# Fitting a nanobody to an archaeal Lrp/AsnC regulator

How does a binder cover greasy side chains when charged and polar groups sit right beside them? Burying the former is usually rewarding, while burying the latter costs energy unless they find new partners. A mostly helical site on this target, an archaeal Lrp/AsnC family transcriptional regulator, poses that problem to a nanobody. Nothing here is measured experimentally: structures and binding effects alike are computational predictions.

Target sequence: MMVMVNEGRIVENATGPVVTAMVHLKADTEKIENISSSLSGLNFVEDIYLVTGNWDMILKVRFPDVNQMRNFLVKDLRKIEGVKDTYTSMVISIFKDRGVKFQ

Starting nanobody: QVQLQESGGGLVQAGGSLRLSCAASGNIFSLNLLGWYRQAPGKEREFVASIGTLGSTDYADSVKGRFTISRDNAKNTVYLQMNSLKPEDTAVYYCAVLNVDDSGEIDIAEYWGQGTQVTVSS

This is the structural model for those sequences.
Amino acid sequence: MMVMVNEGRIVENATGPVVTAMVHLKADTEKIENISSSLSGLNFVEDIYLVTGNWDMILKVRFPDVNQMRNFLVKDLRKIEGVKDTYTSMVISIFKDRGVKFQ
Amino acid sequence: QVQLQESGGGLVQAGGSLRLSCAASGNIFSLNLLGWYRQAPGKEREFVASIGTLGSTDYADSVKGRFTISRDNAKNTVYLQMNSLKPEDTAVYYCAVLNVDDSGEIDIAEYWGQGTQVTVSS
């Protein structure tokens, strides 16, 4: 359990603010649909994007805590067929999300 | 808070099989890394197997090919199928909620079951 540095907020857990991250994937082009299908049924994968540039896909993930997120990223995500590499940026603060402004 | 309850232990002859179960209470089961450890008399508790949220598994070399970990998220239960049992498998088996550290090594979590005795006679 981690206290997040976010003015006026306490470390989120089951009922509070959650841990959010942007996860970038390098993926085999032929496996994009397989990767998307593997991830789409998971509640904690909020968004899945196919993108241009140096990475192939971006996920927005939300977990009750950092430990659960780390377990997924380390033990599960990299083992999906076609996932070659990952890079994760932890979200420190949310200013606007899904069209809704946060302070 | 998570509570873990193991069952399925007992006495079995070498070459036999047992299936251990671990029922979890609480709502974090489907998101956690779960596993089994064991402790023989006079020895340190040792890793047996783990299973991730998407079903990815790891096993200790000493049990690979003989033991299978699985999970049923609808029942909040993790299982350990133990085949081809040997006297050296004799131990108390513990279910655990596990976490990894930043390097990806398993770091034992604060939630443990009470343990179930497995005894393998020669």

Numbering runs sequentially along each chain and follows no antibody scheme. Every substitution is in the nanobody and is made on the incumbent, the best design so far.

## The CDR3 and CDR1 loops

The first design carries p.Val100Pro in CDR3. The starting nanobody has no reliable placement on the target, so the valine's partners are unknown. The change is disfavored by the calculation, and the placement stays uncertain. Proline removes a backbone NH and restricts the loop, either of which might be costly.

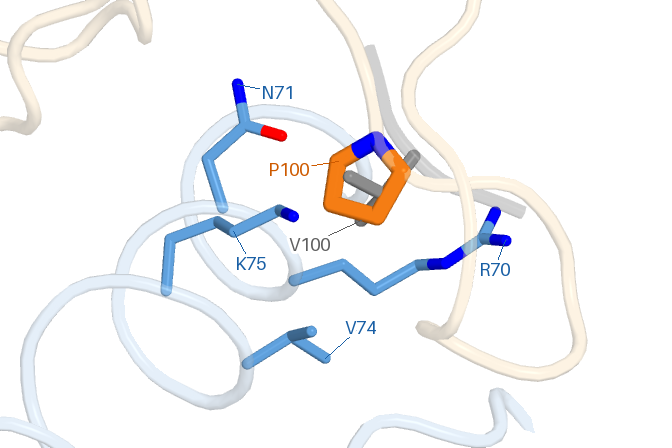
Close-up of p.Val100Pro, with the old side chain gray, the new one orange, and target Arg70, Asn71, Val74 and Lys75 blue. The close-ups each come from a single predicted structure, whose polar contacts are dashed; the text goes by what most predictions agree on, which may be fewer bonds.

In CDR1, p.Leu31Gly removes a side chain whose contacts are likewise undefined. The predicted effect is negative. No trustworthy pose emerges, though lost hydrophobic surface and added flexibility are plausible causes.

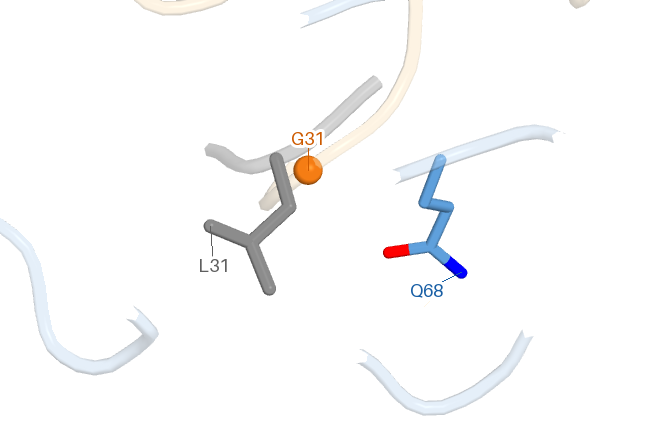
The p.Leu31Gly site with target Gln68, the old binder laid onto the new pose.

Back in CDR3, p.Val100Leu lengthens the valine, still without assignable partners, by one carbon. This design is inferior by the score and also lacks a dependable pose. Together with the proline result, it hints that valine's compact, beta-branched shape suits the loop.

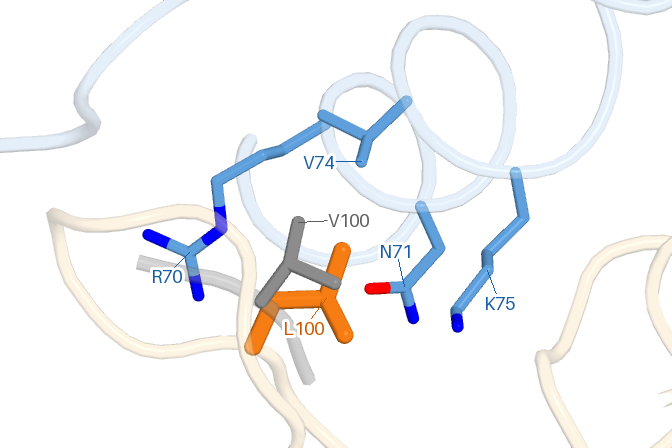
Close-up of p.Val100Leu with target Arg70, Asn71, Val74 and Lys75.

The pair p.Ile28Val and p.Leu33Met alters hydrophobic CDR1 residues with no established contacts. The resulting nanobody is predicted to bind more weakly. Its placement is unresolved, so contacts offer no explanation, and neither substitution can be blamed alone.

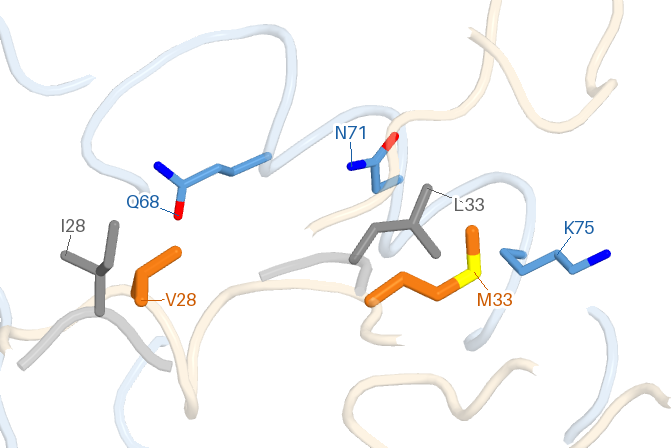
The p.Leu33Met and p.Ile28Val sites with target Gln68, Asn71 and Lys75.

## CDR2 and the surface around target Asp76

In CDR2, p.Thr53Val swaps a hydroxyl for a methyl group on a residue whose partners are unknown. The calculation favors it, and it becomes the incumbent. The complex now has a credible pose, in which binder Val53 rests against target Phe44 and makes a backbone hydrogen bond to target Asp76. Threonine and valine are nearly the same shape, so the gain probably comes from offering the aromatic ring a wholly nonpolar neighbor.

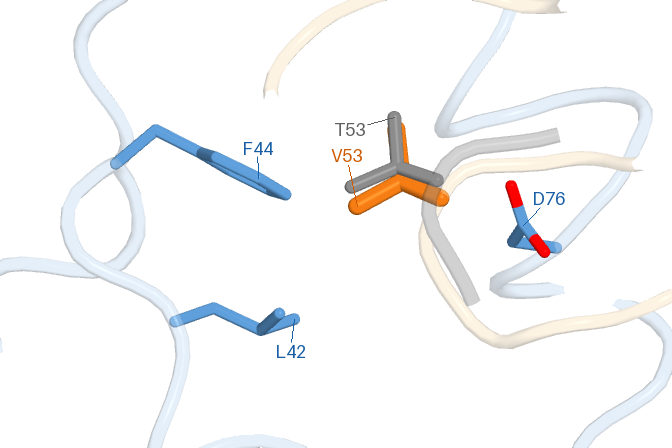
Close-up of p.Thr53Val with target Leu42, Phe44 and Asp76.

With p.Val53Gly, the side chain that meets target Phe44 is removed, leaving the backbone that bonds to Asp76. The predicted effect is strongly negative, and the pose becomes unreliable. Backbone alone seems insufficient, perhaps because valine both covers the ring and steadies the loop.

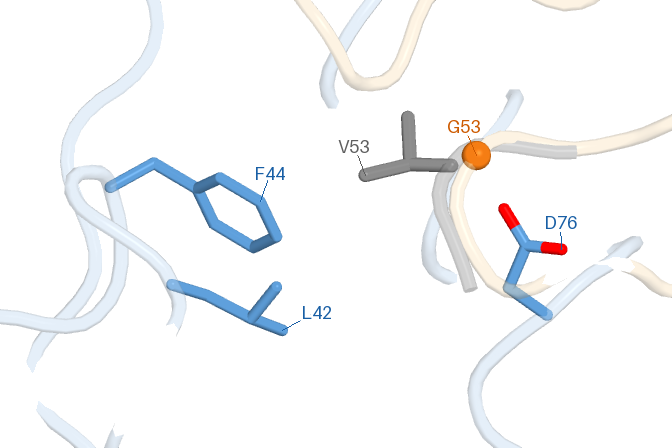
The p.Val53Gly site with target Leu42, Phe44 and Asp76.

Binder Asp58, which forms salt bridges with target Lys75 and Lys79, is replaced in p.Asp58His. This design is far inferior by the score and cannot be placed with confidence. A mostly neutral imidazole is presumably a poor stand-in for a carboxylate beside these lysines.

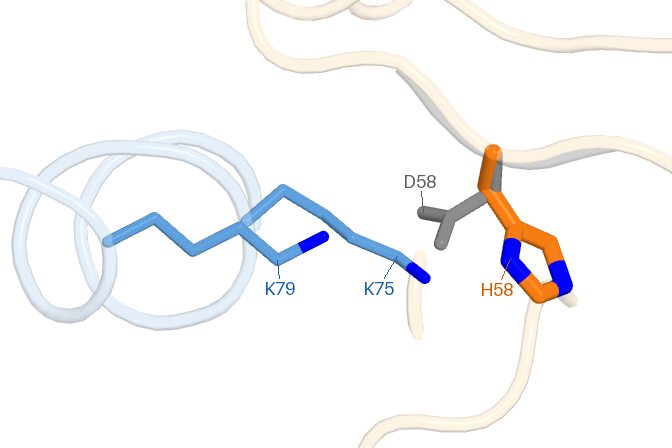
The p.Asp58His variant laid onto the earlier design's pose, with target Lys75 and Lys79.

The substitution p.Leu54Tyr changes a CDR2 residue that nestles among target Leu42, Phe72, Asp76 and Ile80 and makes a backbone hydrogen bond to Asp76. Binding is predicted to be much weaker. No dependable contacts can be read, but a long, rigid phenol may not fit where leucine does.

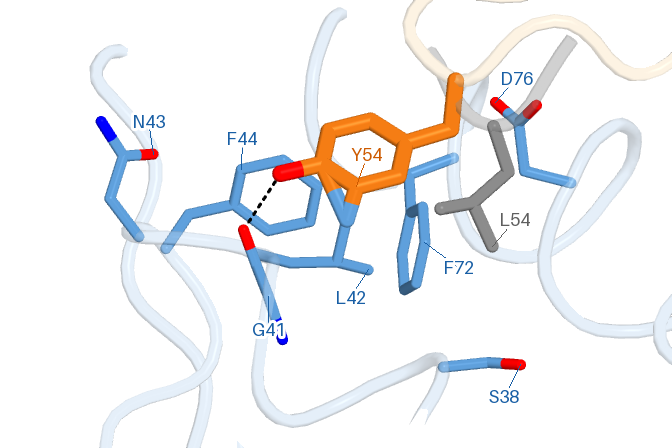
Close-up of p.Leu54Tyr with target residues including Leu42, Phe44, Phe72 and Asp76.

At the same largely hydrophobic spot, p.Leu54Phe supplies a ring without the hydroxyl. It is strongly disfavored by the calculation, again with an uncertain pose. Tyrosine's hydroxyl therefore looks unlikely to be the whole problem, and the size or flatness of the ring is the more probable shared cause.

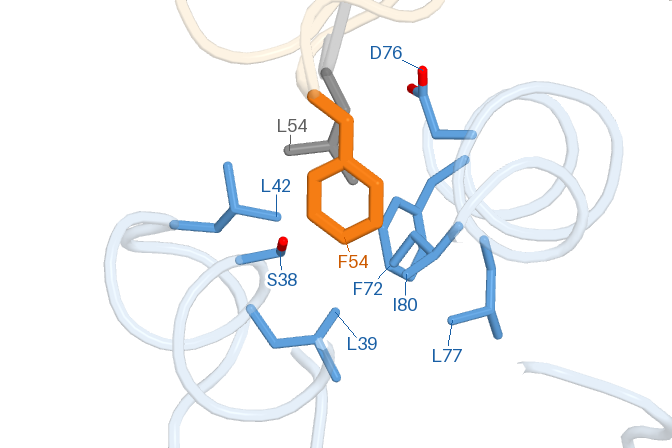
Close-up of p.Leu54Phe with target residues including Leu39, Leu42, Phe72 and Ile80.

## CDR3 beside target Asn71

Binder Asn99 leans on target Asn67 and hydrogen-bonds to Asn71, and p.Asn99Thr trades its amide for a shorter, branched alcohol. The predicted effect is negative. The placement turns doubtful, possibly because threonine cannot reproduce the reach and geometry of the amide.

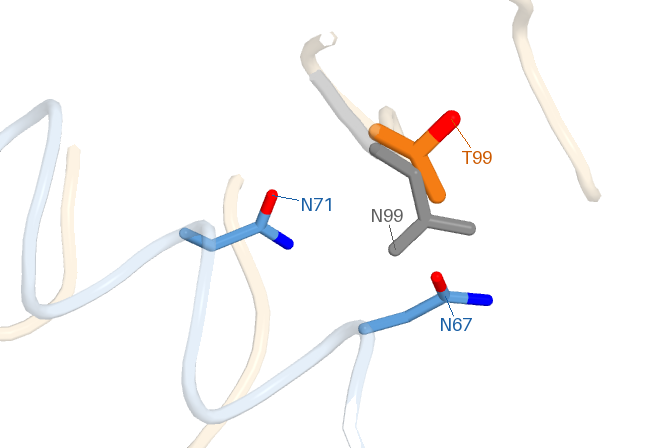
The p.Asn99Thr site with target Asn67 and Asn71.

## CDR2 between target Phe44 and Lys75

The design p.Val53Arg puts a long cation where valine touches target Phe44 and bonds through its backbone to Asp76. It is predicted to bind far more weakly and has no convincing pose. With threonine, glycine and arginine all behind valine, the position appears to want modest nonpolar bulk.

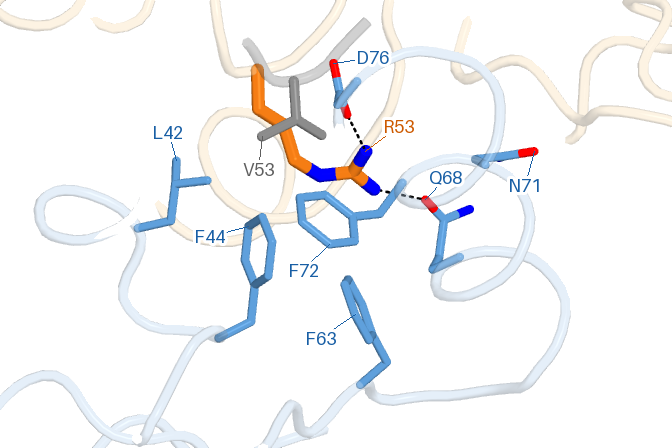
Close-up of p.Val53Arg with target residues including Phe44, Phe63, Phe72 and Asp76.

Next, p.Gly52Gln and p.Ser56Asp come together. Binder Gly52 only grazes target Asp76, while Ser56 hydrogen-bonds to the backbone of target Lys75 and meets Asp76 through both packing and a backbone hydrogen bond. The calculation heavily disfavors the pair, and the binding mode becomes unclear. Glutamine might crowd the loop, or the new carboxylate might repel target Asp76, but the effects cannot be separated.

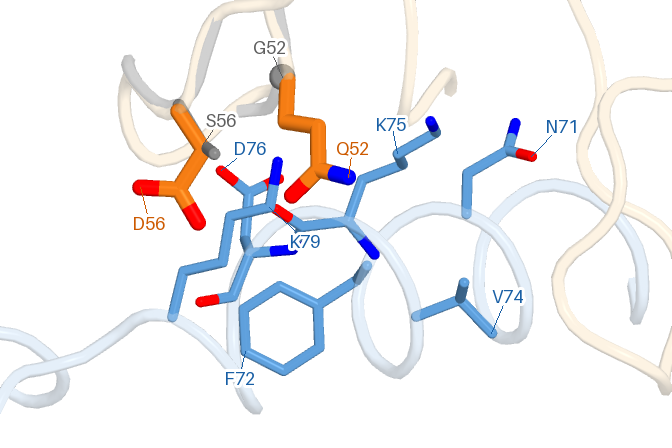
The p.Ser56Asp and p.Gly52Gln variant laid onto the earlier design's pose, with target residues including Lys75, Asp76 and Lys79.

## CDR1 and the aromatic patch

Binder Leu31 lies against target Phe44, Pro64 and Gln68, and p.Leu31Ile moves its branch point closer to the backbone. This design is superior by the score and becomes the incumbent, with Val53 retained. Isoleucine keeps those partners and also reaches target Phe63. Elsewhere, binder Val53 gains contact with target Phe72, and binder Ile106 with target Lys75. Since the isomers are similarly hydrophobic, a closer match in shape is the likely reason.

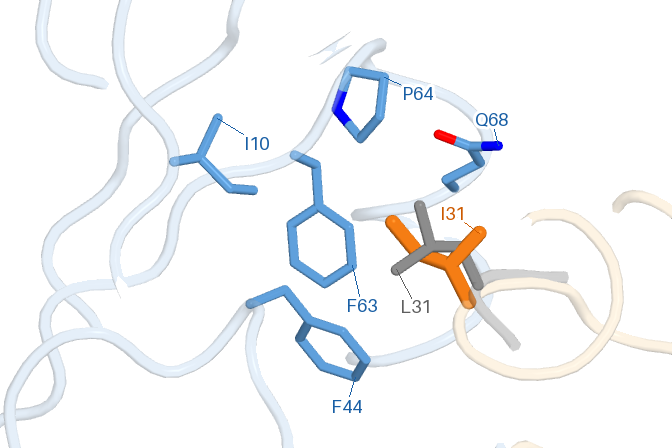
Close-up of p.Leu31Ile with target Ile10, Phe44, Phe63, Pro64 and Gln68.

## The rim of the interface

In CDR2, p.Thr57Asn changes a residue that only brushes target Lys79. The predicted effect is essentially neutral, so the incumbent keeps threonine. Asparagine makes the same glancing contact, suggesting that neither side chain contributes much.

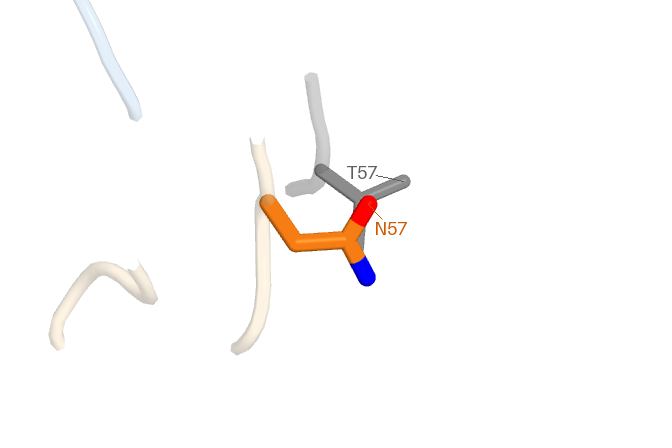
The p.Thr57Asn site, with no target residue close enough to be drawn.

The CDR3 pair p.Asp107Thr and p.Ile108Ser replaces residues with no persistent target contact. The design is predicted to bind more tightly, and both substitutions are carried forward. Neither new residue engages the target steadily, and some packing is lost: binder Ser56 with target Asp76, binder Val100 with target Arg70, and binder Ile106 with target Lys75. The contacts do not explain the gain. A change in the loop's preferred shape is conceivable, but neither substitution can be credited alone.

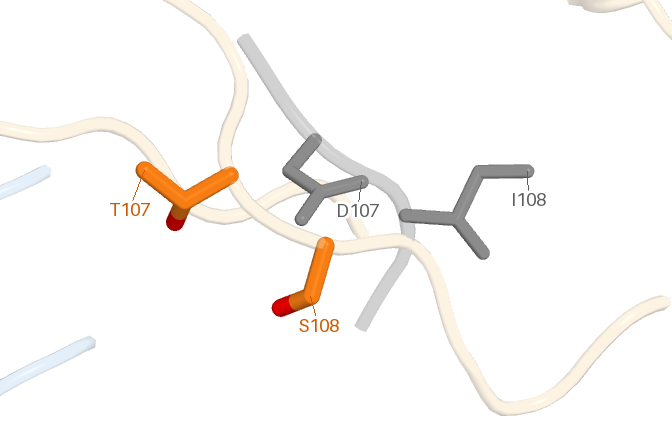
The p.Asp107Thr and p.Ile108Ser sites, with no target residue close enough to be drawn.

## Polar contacts along the target helix

In CDR2, p.Ser56Val puts a nonpolar side chain in place of the serine that hydrogen-bonds to the backbone of target Lys75. The result is inferior by the score. Valine touches target Lys79 instead, the hydrogen bond disappears, and binder Ile31 loses contact with target Phe63. The new packing apparently fails to repay those losses.

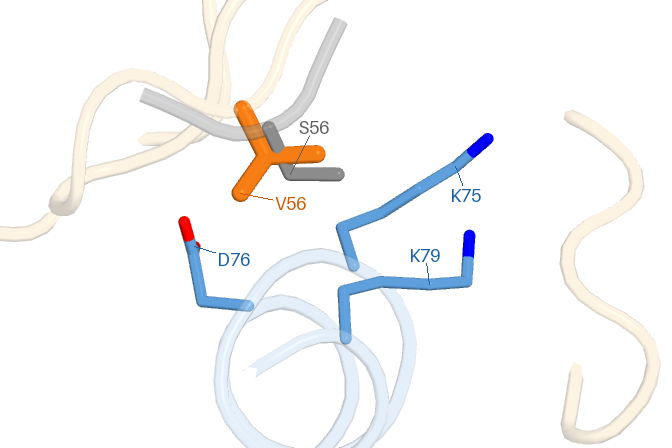
Close-up of p.Ser56Val with target Lys75, Asp76 and Lys79.

In CDR3, p.Asn99Gln adds a methylene to the residue that contacts target Asn67 and hydrogen-bonds to Asn71. The predicted effect is strongly negative. Glutamine still bonds to Asn71 but no longer rests on Asn67, while binder Ser56 regains contact with target Asp76. Given that threonine is also disfavored, the position seems to need asparagine's particular length and shape as well as a hydrogen bond.

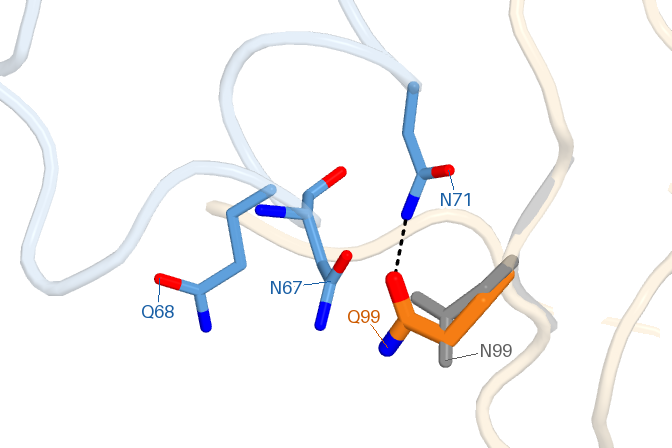
Close-up of p.Asn99Gln with target Asn67, Gln68 and Asn71.

## The whole interface

The best design overall carries p.Leu31Ile, p.Thr53Val, p.Asp107Thr and p.Ile108Ser. It is predicted to bind far more tightly than the starting nanobody, although confidence in its modelled interface is only moderate.

Final nanobody: QVQLQESGGGLVQAGGSLRLSCAASGNIFSINLLGWYRQAPGKEREFVASIGVLGSTDYADSVKGRFTISRDNAKNTVYLQMNSLKPEDTAVYYCAVLNVDDSGEITSAEYWGQGTQVTVSS

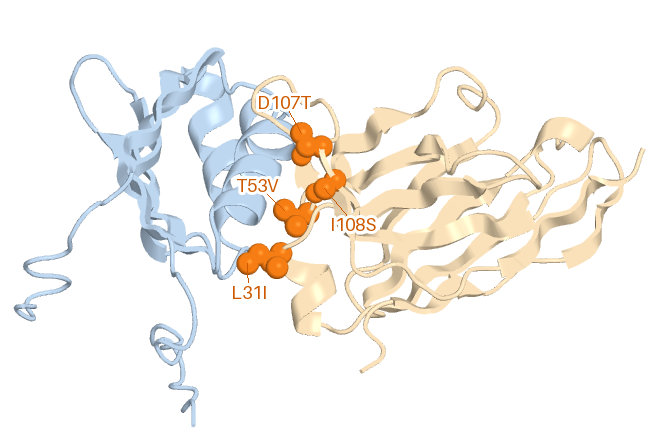
The whole final complex, with the target pale blue, the binder pale orange, and side chains that differ from the start as orange spheres.

On the target's hydrophobic patch, the predictions favor branched aliphatic side chains: binder Ile31 against target Phe44, Phe63 and Pro64, binder Val53 against target Phe44, and binder Leu54 among target Leu42, Phe72 and Ile80. Beside it they favor short polar partners, with binder Ser56 bonding to the backbone of target Lys75, binder Asp58 pairing with that lysine's charge, and binder Asn99 bonding to target Asn71. The model also sets binder Val100 against target Val74 and Lys75, and pairs binder Asp102 with target Arg70, a salt bridge that no substitution tests. Away from the contacts, binder Thr107 and Ser108 are favored as a pair.

In the binder, the predictions argue against glycine at 31 or 53, a polar or charged residue at 53, aromatic rings at 54, giving up the hydroxyl at 56 or the carboxylate at 58, and reshaping Asn99 or Val100. What they favor is closely fitted aliphatic packing, bordered by polar groups of just the length to meet the target helix.